# Antibody Fv variants against a toxin

Target toxin sequence (possibly a single domain): MKITFAYDKKAQKPHYLVRHRGVDKREFEEVFSGAMVVIGQRGSVLKAVGRTFRGRFLTVVFIRRGGDQYHVVTAWPSKRKQILLWHREMKRR

Starting Fv: VH: EVQLVQSGAEVKKPGESLKISCKGSGYTFTNRFIGWVRQMPGKGLEWMGMILLSSGNTRYSPSFQGQVTISADKSITTAYLQWSSLKASDTAMYYCARLPFNLNYKDPYPWGQGTLVTVSS VL: DIVMTQTPLSSPVTLGQPASISCRSSQSLEELGLYVYLSWLQQRPGQPPRLLIYKASDRASGVPDRFSGSGAGTDFTLKISRVEAEDVGVYYCMQSLQLPLTFGGGTKVEIK

In silico complex, binder last:
Amino acid sequence: MKITFAYDKKAQKPHYLVRHRGVDKREFEEVFSGAMVVIGQRGSVLKAVGRTFRGRFLTVVFIRRGGDQYHVVTAWPSKRKQILLWHREMKRR
Amino acid sequence: EVQLVQSGAEVKKPGESLKISCKGSGYTFTNRFIGWVRQMPGKGLEWMGMILLSSGNTRYSPSFQGQVTISADKSITTAYLQWSSLKASDTAMYYCARLPFNLNYKDPYPWGQGTLVTVSS
Amino acid sequence: DIVMTQTPLSSPVTLGQPASISCRSSQSLEELGLYVYLSWLQQRPGQPPRLLIYKASDRASGVPDRFSGSGAGTDFTLKISRVEAEDVGVYYCMQSLQLPLTFGGGTKVEIK
């Protein structure tokens, strides 16, 4: 699994850190290693919800670049509606 | 066939080091967390921790943090459990497993055959 | 940590009769009333554990339909409708809601 991050040139750090402090880089590994629920797509860019091992839900905007390569554009802690969508899909699966 | 194959039984003395292994095959384990579970003689199961093979991202149970080292070699799809100084109380069966955590039940959840570690004077 | 309590400790059963195993968690394993983070494992004598039930009630692949799981919130039950000789072993509940992963103390099913 290889994960890369879109970079904010002005802040000189990944976009997800600029917008949402407290998301640990390792949480993306947890989310991508498990079940995700796609809630949106524009071309090759996906928006999906996943659960971390501590039970935190992340909404991730990313591009899947073949195999197990992911380019994260941005991410944030999921809102209740997104968490519900994830649970409904997991119950159905 | 999807498998987790563990290294053989070990007989050790207190104070010795030990590294046991768990090799995955038949599935892409490098993108999955592999857990370690202890079972003391005649006792139940205890989760020790887990590791993502591709990155070395490791999580420990608080009860085992600082007591063991979990590591991986992704090039051979292998996880390791390691002690720097064994104690007699480390005598147990040790399993590696893909535990049903991240809710992807289409995946296989195999267990290794176990590695018996005996630590005695 | 989520404490998992199993009863009974031992369940001697006559062949062909039902067995029932209880598991209680120290907090709800159910999120939003939609999903239950409880699994059951079976460990036959001399073997590693295997996944038996997930999502409290869904059988894993290859598990006979005489095994059924039920429950919600903090109270869960594993039933074996007709115990066979191959069902001898120790059964564990496990929660996957949060780390650390925790197991019940186990219930030994044996033929009397």
């Amino acid at each position: 699994m290889k994960i890369t991050f879109a970079y904010d040139k002005k802040a000189q750090k990944p976009h997800y850190l600029v917008r949402h402090r407290g998301v640990d880089k390792r949480e993306f590994e947890e989310v991508f290693s498990g079940a995700m629920v796609v809630i949106g797509q524009r071309g090759s860019v996906l928006k999906a919800v996943g659960r971390t091992f501590r039970g935190r839900f992340l909404t991730v905007v990313f591009i899947r670049r073949g195999g197990d390569q992911y380019h994260v554009v941005t991410a944030w802690p999921s809102k209740r509606k997104q968490i519900l969508l994830w649970h409904r899909e997991m119950k159905r699966r | 066939e999807v498998q987790l194959v563990q290294s053989g039984a070990e007989v050790k003395k207190p104070g010795e080091s030990l590294k046991i292994s768990c090799k995955g095959s038949g599935y892409t384990f490098t993108n999955r967390f592999i857990g370690w579970v202890r079972q003391m003689p005649g006792k139940g199961l205890e989760w020790m921790g887990m590791i993502l093979l591709s990155s070395g991202n490791t999580r420990y149970s608080p009860s085992f943090q600082g007591q063991v080292t979990i590591s991986a070699d992704k090039s051979i799809t292998t996880a390791y459990l390691q002690w720097s100084s064994l104690k007699a109380s480390d005598t147990a069966m040790y399993y590696c497993a893909r535990l049903p955590f991240n809710l992807n039940y289409k995946d296989p959840y195999p267990w290794g055959q176990g590695t018996l570690v005996t630590v005695s004077s | 940590d989520i404490v998992m309590t199993q009863t009974p400790l031992s369940s001697p059963v006559t062949l062909g009769q039902p067995a029932s195993i209880s598991c209680r968690s120290s907090q709800s394993l159910e999120e939003l009333g939609l999903y239950v983070y409880l699994s059951w494992l079976q460990q036959r004598p001399g073997q590693p554990p295997r996944l038996l039930i997930y999502k409290a009630s869904d059988r894993a692949s290859g598990v006979p339909d005489r095994f059924s799981g039920s429950g919600a919130g903090t109270d869960f039950t594993l039933k074996i409708s007709r115990v066979e000789a191959e069902d001898v072993g120790v059964y564990y509940c496990m929660q996957s809601l949060q780390l650390p992963l925790t197991f019940g103390g186990g219930t030994k099913v044996e033929i009397k």

The site includes an acidic helical patch (Glu29, Glu30), Arg51 on a strand, Phe53 in the adjoining loop, and a helical stretch from Arg80 to Lys91. Binder residues are marked VH or VL, and unmarked residues belong to the toxin. Numbering is sequential along each chain.

All structures and outcomes here come from computation, with nothing measured in an assay. Each trial alters the current lead, the best design so far, which is initially the starting Fv.

## Trial 1: VH L52W and VL L97E

VH Leu52 rests against Glu29, and the VL Leu97 backbone hydrogen-bonds to Arg51. What do tryptophan and glutamate do here?

Prediction: Binding is predicted to weaken sharply, and neither mutation is kept. No reliable complex emerges, so crowding by tryptophan is only a possibility.

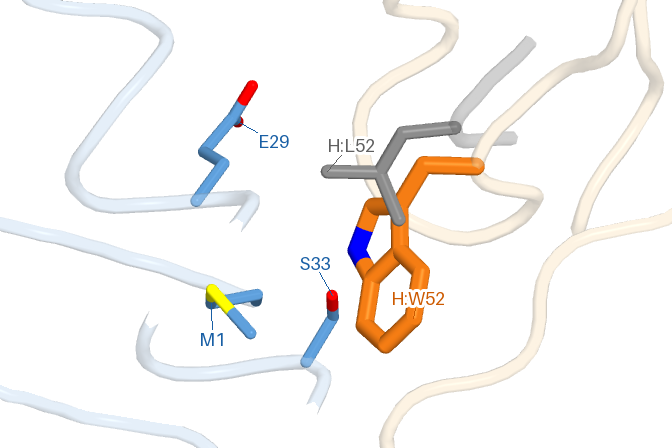
VH L52W near Met1, Glu29 and Ser33, with the old side chain gray, the new one orange and toxin residues blue. The close-ups each come from a single predicted structure, whose polar contacts are dashed; some don't hold up in repeat predictions, and the text doesn't count them.

## Trial 2: VH L52Y and VH R59E

VH Leu52 contacts Glu29, while VH Arg59 forms a salt bridge with Glu30 but lies near like-charged Arg26. How do tyrosine and a charge reversal fare?

Prediction: Predicted affinity falls steeply, so the lead stands. The binding geometry is uncertain, but the new glutamate may repel Glu30.

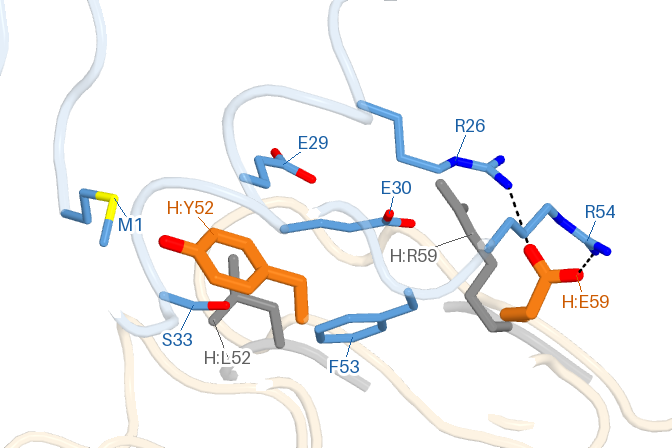
VH L52Y and VH R59E with Arg26, Glu29, Glu30 and Phe53.

## Trial 3: VH S55R and VH F101D

VH Ser55 hydrogen-bonds to Glu29, and VH Phe101 lies against Phe53. What if both become charged?

Prediction: The pair is predicted to weaken binding greatly and is dropped. No dependable structure results, though placing aspartate against hydrophobic Phe53 is plausibly costly.

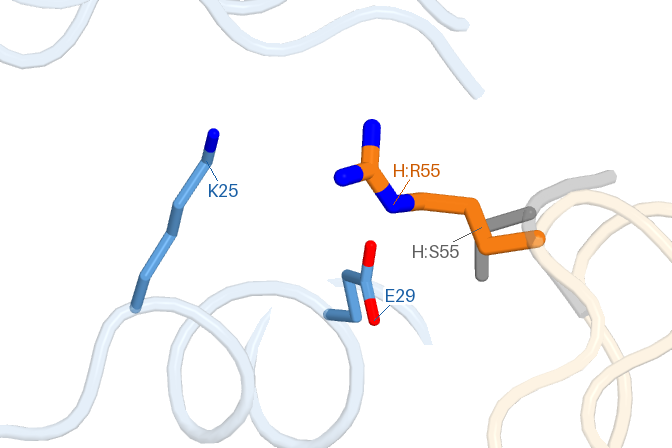
VH S55R beside Lys25 and Glu29.

## Trial 4: VL Y35R and VL Y37F

VL Tyr35 touches Met90, while VL Tyr37 hydrogen-bonds to Arg51 and His87. What follows from replacing both tyrosines?

Prediction: Predicted affinity holds about level, and the lead stays. VL Phe37 loses the hydrogen bonds but still contacts Arg51. VL Arg35 finds no stable partner, while VL Leu34 picks up Trp86 and Met90, so gains and losses may cancel.

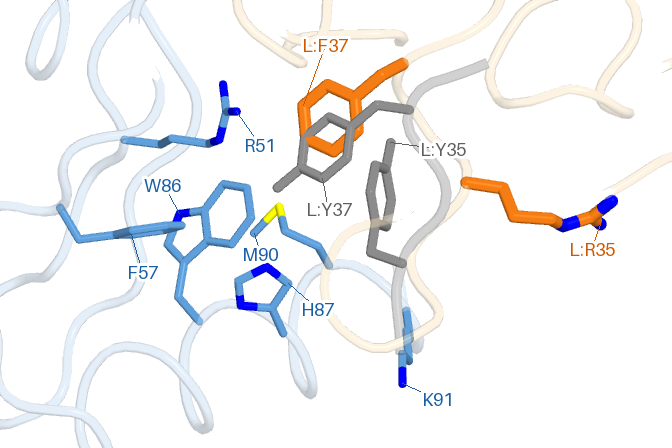
VL Y35R and VL Y37F with Arg51, Trp86, His87 and Met90.

## Trial 5: VH L52R

VH Leu52 sits against acidic Glu29. How does a positive side chain compare?

Prediction: Arginine is predicted to weaken binding, so leucine remains. The complex cannot be placed reliably, but compact packing may matter more here than complementary charge.

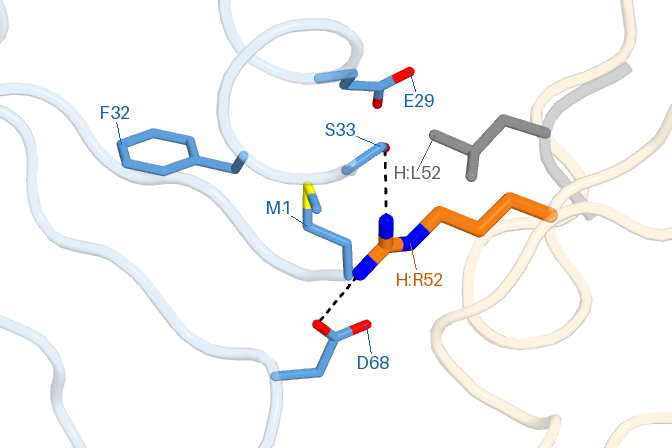
VH L52R near Glu29, Ser33 and Asp68.

## Trial 6: VH N102F and VH L103F

VH Asn102 shares a backbone hydrogen bond with Ala35 and touches Phe53, while VH Leu103 grazes Ala35 and Met90. What do two phenylalanines change?

Prediction: Modelled binding is essentially unchanged, and neither is adopted. VH Phe102 meets Arg51, Phe53 and Trp86, perhaps trading the hydrogen bond for packing. VH Phe103 makes no lasting contact.

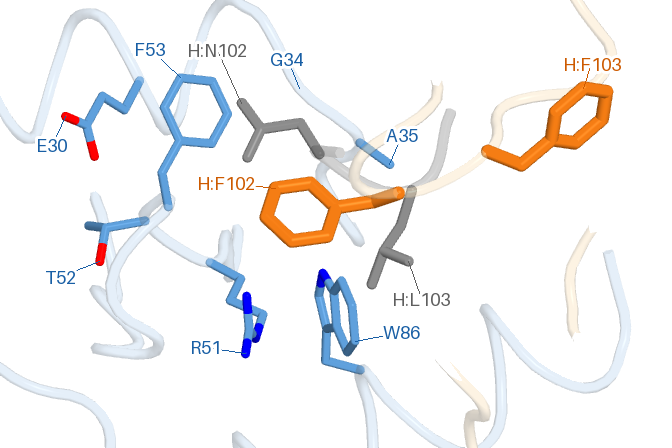
VH N102F and VH L103F with Ala35, Arg51, Phe53 and Trp86.

## Trial 7: VH N102R and VH L103D

What if those same residues, beside Ala35, Phe53 and Met90, become arginine and aspartate?

Prediction: A large fall in predicted affinity leaves the lead in place. Without a trustworthy structure, repulsion between the new arginine and Arg51 remains a guess.

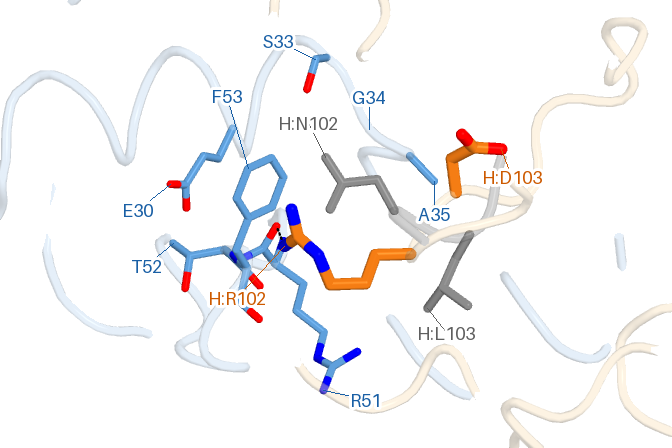
VH N102R and VH L103D near Ala35, Arg51 and Phe53.

## Trial 8: VH N104Q

VH Asn104 only brushes Ala35. Does a longer amide matter?

Prediction: Predicted affinity stays about the same, and asparagine is retained. Glutamine touches Gly34 and hydrogen-bonds to the Ser33 backbone, possibly just offsetting the cost of ordering a longer side chain.

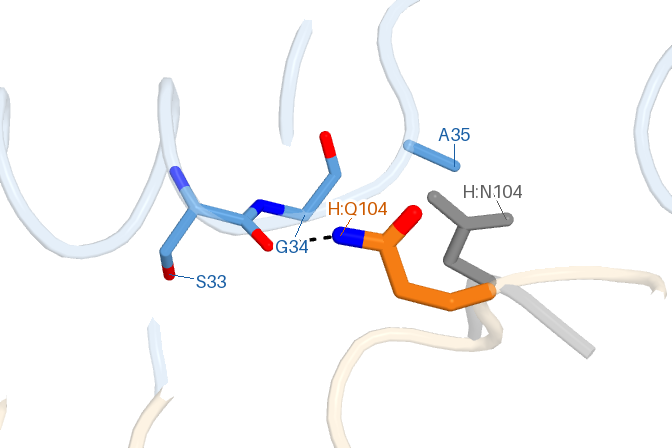
VH N104Q beside Ser33, Gly34 and Ala35.

## Trial 9: VL E31L and VL L32Y

VL Glu31 forms a salt bridge with Arg51 and hydrogen-bonds to His87. VL Leu32 contacts Ile83, Leu84 and His87. How do leucine and tyrosine compare?

Prediction: No clear change in binding is expected, so the lead holds. VL Leu31 keeps only packing against His87, while VL Tyr32 extends to Arg80, which may compensate.

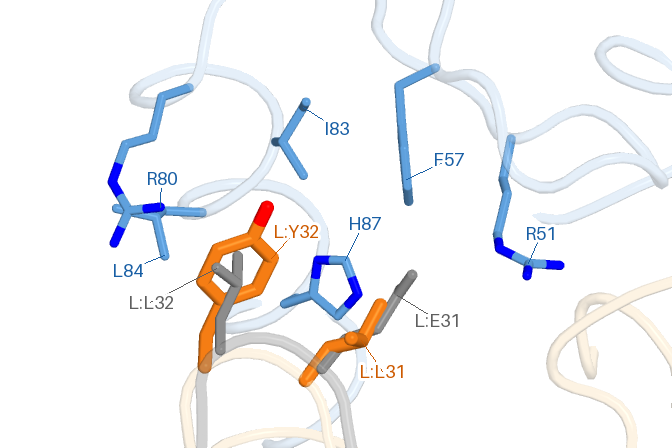
VL E31L and VL L32Y with Arg51, Arg80, Leu84 and His87.

## Trial 10: VL Y37F

VL Tyr37 hydrogen-bonds to Arg51 and His87. What happens when its hydroxyl alone is removed?

Prediction: The mutation is predicted to strengthen binding, and this variant becomes the current lead. The ring lies against Arg51 and now Trp86, suggesting that a nonpolar group suits this spot. Elsewhere, VH Arg59 gains a salt bridge with Glu29. VL Y35R therefore probably masks the benefit in trial 4.

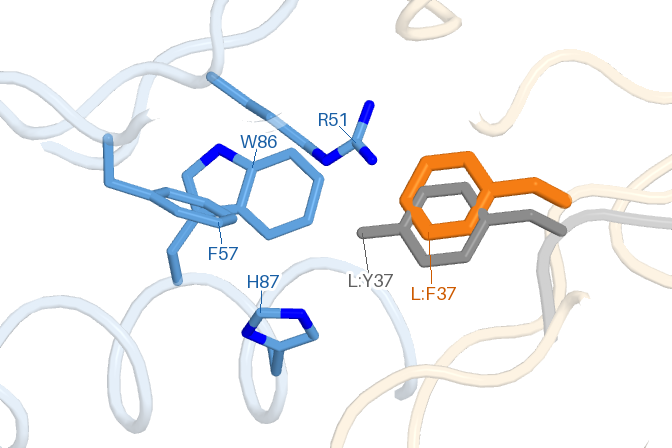
VL Y37F among Arg51, Phe57, Trp86 and His87.

## Trial 11: VH Y105R and VL L32Y

In the current lead, VH Tyr105 rests on Arg93, and VL Leu32 on Leu84 and His87. What do arginine and tyrosine bring?

Prediction: Computed affinity hardly moves, and neither is kept. VL Tyr32 adds Arg80 and Ile83, whereas VH Arg105 only skims Arg93, perhaps because their charges repel.

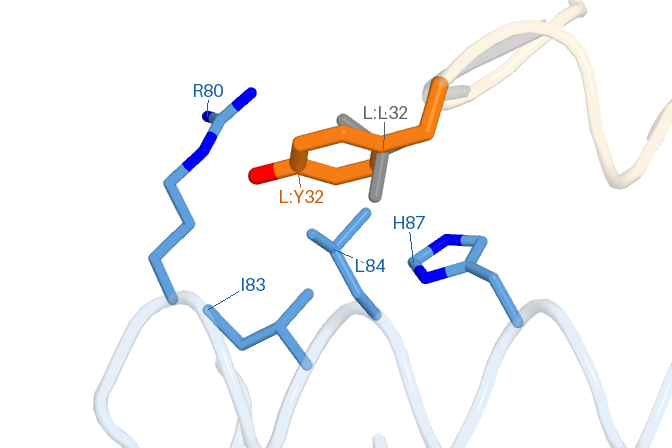
VL L32Y with Arg80, Ile83, Leu84 and His87.

## Trial 12: VH M50Y

VH Met50 packs against Phe53. How does an aromatic replacement fare?

Prediction: Predicted affinity falls, and methionine stays. Tyrosine keeps Phe53 and hydrogen-bonds to Glu30, but VH Arg59 loses contacts with Arg26, Glu29 and Glu30. The rigid ring may displace this neighbor.

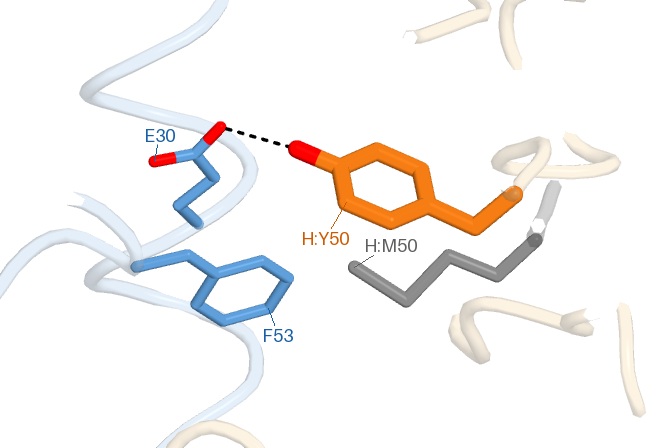
VH M50Y beside Glu30 and Phe53.

## Trial 13: VH R32K and VH Y105P

VH Arg32 grazes Ser33, and VH Tyr105 contacts Arg93. What is the effect of lysine and proline?

Prediction: Predicted affinity rises, and both join the current lead. Their own contacts are unchanged, though VH Thr30 gains a hydrogen bond to Asp68. Proline may stiffen CDR-H3, but neither mutation is tested alone.

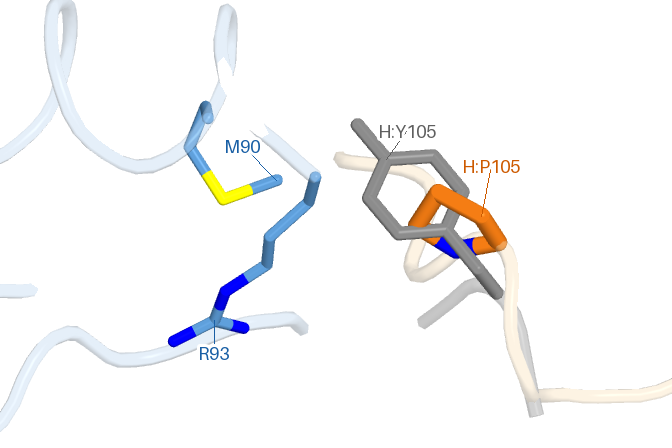
VH Y105P with Met90 and Arg93.

## Trial 14: VL E31Q and VL L34G

VL Glu31 bonds with Arg51 and His87, and VL Leu34 leans on His87. What if one loses its charge and the other its side chain?

Prediction: Together they are predicted to weaken binding, so the lead stands. VL Gln31 still touches His87 but loses the salt bridge and hydrogen bond, and VL Gly34 scarcely reaches Lys91. Unlike in trial 9, there seems to be no added CDR-L1 packing to compensate.

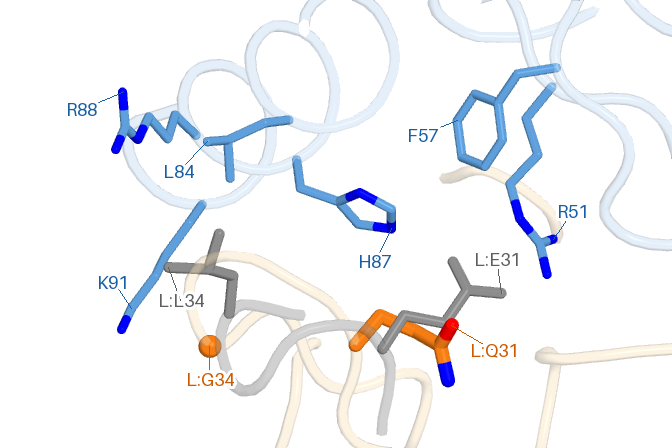
VL E31Q and VL L34G near Arg51, His87 and Lys91.

## Trial 15: VH F101Y and VL F37D

VH Phe101 contacts Phe53, while VL Phe37 contacts Arg51 and Trp86. How do more polar residues perform?

Prediction: Modelled affinity falls, and both phenylalanines remain. VH Tyr101 hydrogen-bonds to the Thr52 and Phe53 backbone, and VL Asp37 forms a salt bridge with Arg51. These bonds may not repay the lost ring packing and the cost of shedding water.

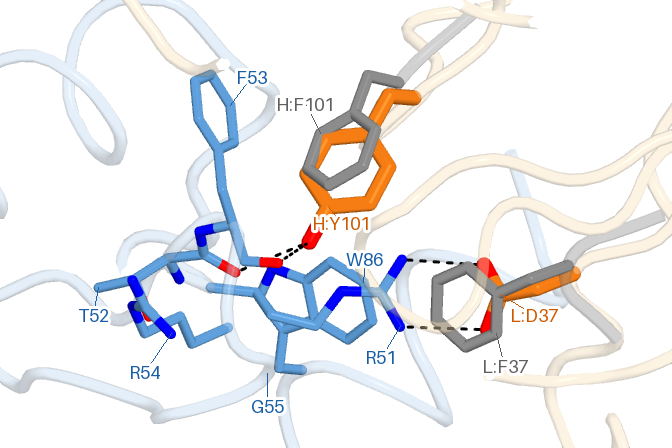
VH F101Y and VL F37D with Arg51, Thr52, Phe53 and Trp86.

## Trial 16: VH N31Q and VH L103T

VH Asn31 touches Met1 and hydrogen-bonds to Asp68, while VH Leu103 brushes Ala35 and Met90. What do glutamine and threonine change?

Prediction: Binding is predicted to strengthen, making this the current lead. VH Gln31 hydrogen-bonds to the Gly67 backbone and rests on Asp68. VH Thr103 makes only glancing contacts, but neighboring VH Asn102 gains hydrogen bonds to Arg51 and the Thr52 backbone. The loop may settle better, although either mutation could be responsible.

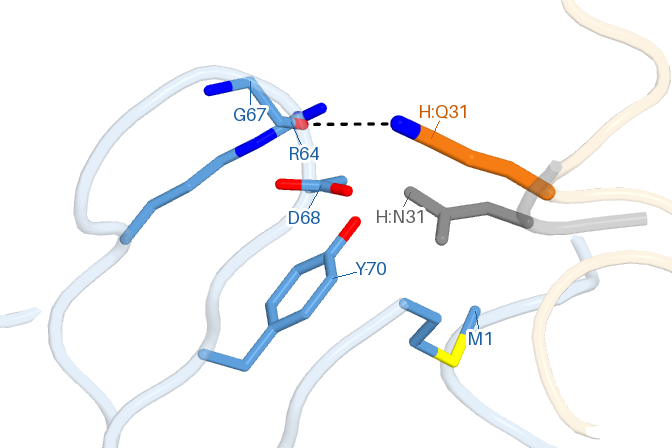
VH N31Q near Met1, Gly67 and Asp68.

## Trial 17: VH P105E

VH Pro105 now lies against Met90 and Arg93. What happens with an acid there?

Prediction: Glutamate is predicted to weaken binding and is not kept. It finds no steady partner, and VH Asn104 loses its hydrogen bond to Arg93. Ring packing, which tyrosine and proline both offer, may count for more than opposite charge.

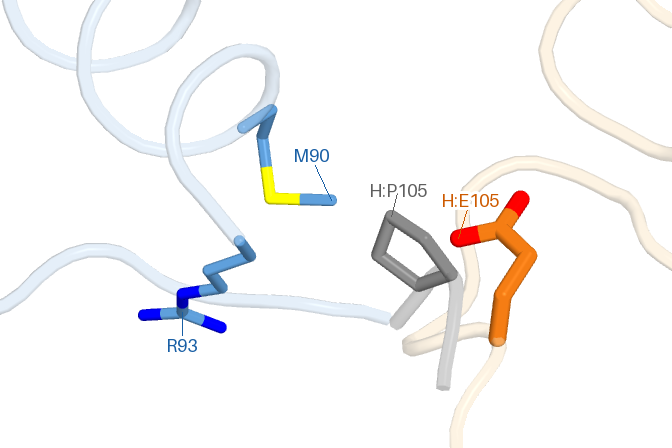
VH P105E beside Met90 and Arg93.

## Trial 18: VH N102F and VL L32S

VH Asn102 hydrogen-bonds to Ala35, Arg51 and Thr52, while VL Leu32 contacts Leu84 and His87. How do phenylalanine and serine fare?

Prediction: Predicted affinity falls, leaving the lead unchanged. VH Phe102 packs broadly but keeps only the Ala35 hydrogen bond. VL Ser32 hydrogen-bonds to His87 and loses Leu84. The contrast with trial 6 could reflect the serine, or the additional bonds that VH Asn102 now has to lose.

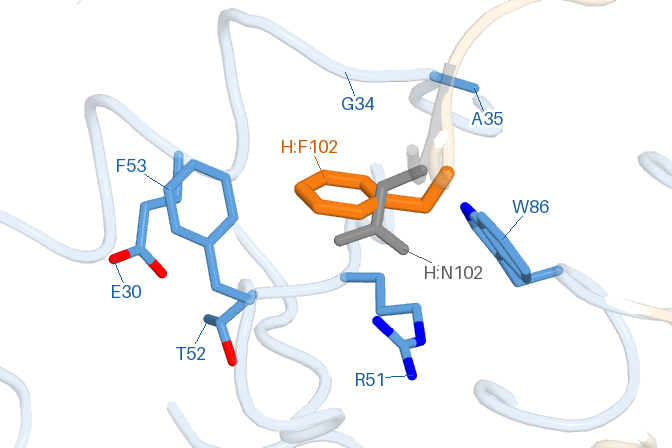
VH N102F with Ala35, Arg51, Thr52, Phe53 and Trp86.

## The final design

The trial 16 variant ranks best overall, with predicted binding far stronger than at the start. It carries VH N31Q, VH R32K, VH L103T, VH Y105P and VL Y37F.

Final Fv: VH: EVQLVQSGAEVKKPGESLKISCKGSGYTFTQKFIGWVRQMPGKGLEWMGMILLSSGNTRYSPSFQGQVTISADKSITTAYLQWSSLKASDTAMYYCARLPFNTNPKDPYPWGQGTLVTVSS VL: DIVMTQTPLSSPVTLGQPASISCRSSQSLEELGLYVFLSWLQQRPGQPPRLLIYKASDRASGVPDRFSGSGAGTDFTLKISRVEAEDVGVYYCMQSLQLPLTFGGGTKVEIK

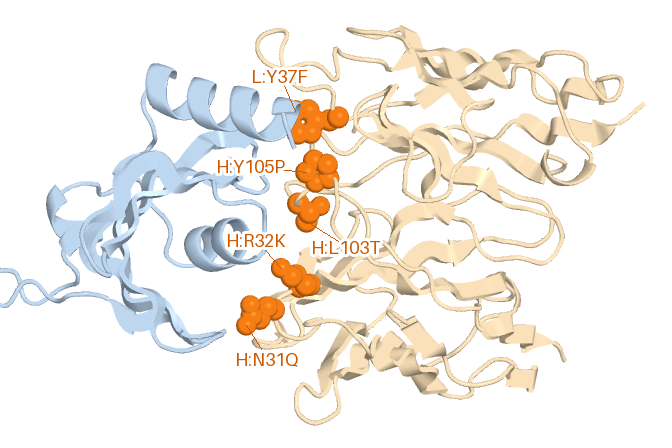
The final complex, with the toxin pale blue, the Fv pale orange and side chains that differ from the start as orange spheres.

## What this target wants

The predictions favor hydrophobic packing around Phe53, supplied by VH Phe33, VH Met50, VH Phe101 and VL Leu99. Arg51 is best served by a nonpolar ring, VL Phe37, alongside the polar partners VL Glu31 and VH Asn102.

At the acidic patch, the favored arrangement has VH Leu52, VH Ser55 and VH Asn57 against Glu29, with positive VH Arg59 pairing with Glu30. From Leu84 to Arg93, packing comes from VL Leu32, VL Leu34, VL Tyr35 and VH Pro105. Polar VH Gln31 and VH Thr103 are supported only as a pair.

The predictions argue against larger residues at VH 50 and VH 52, new charges at VH 101 to 103, an acid at VH 105 or VL 37, and trimming the CDR-L1 leucines, though much of this evidence comes from paired mutations. An added hydrogen bond or salt bridge does not by itself ensure higher predicted affinity.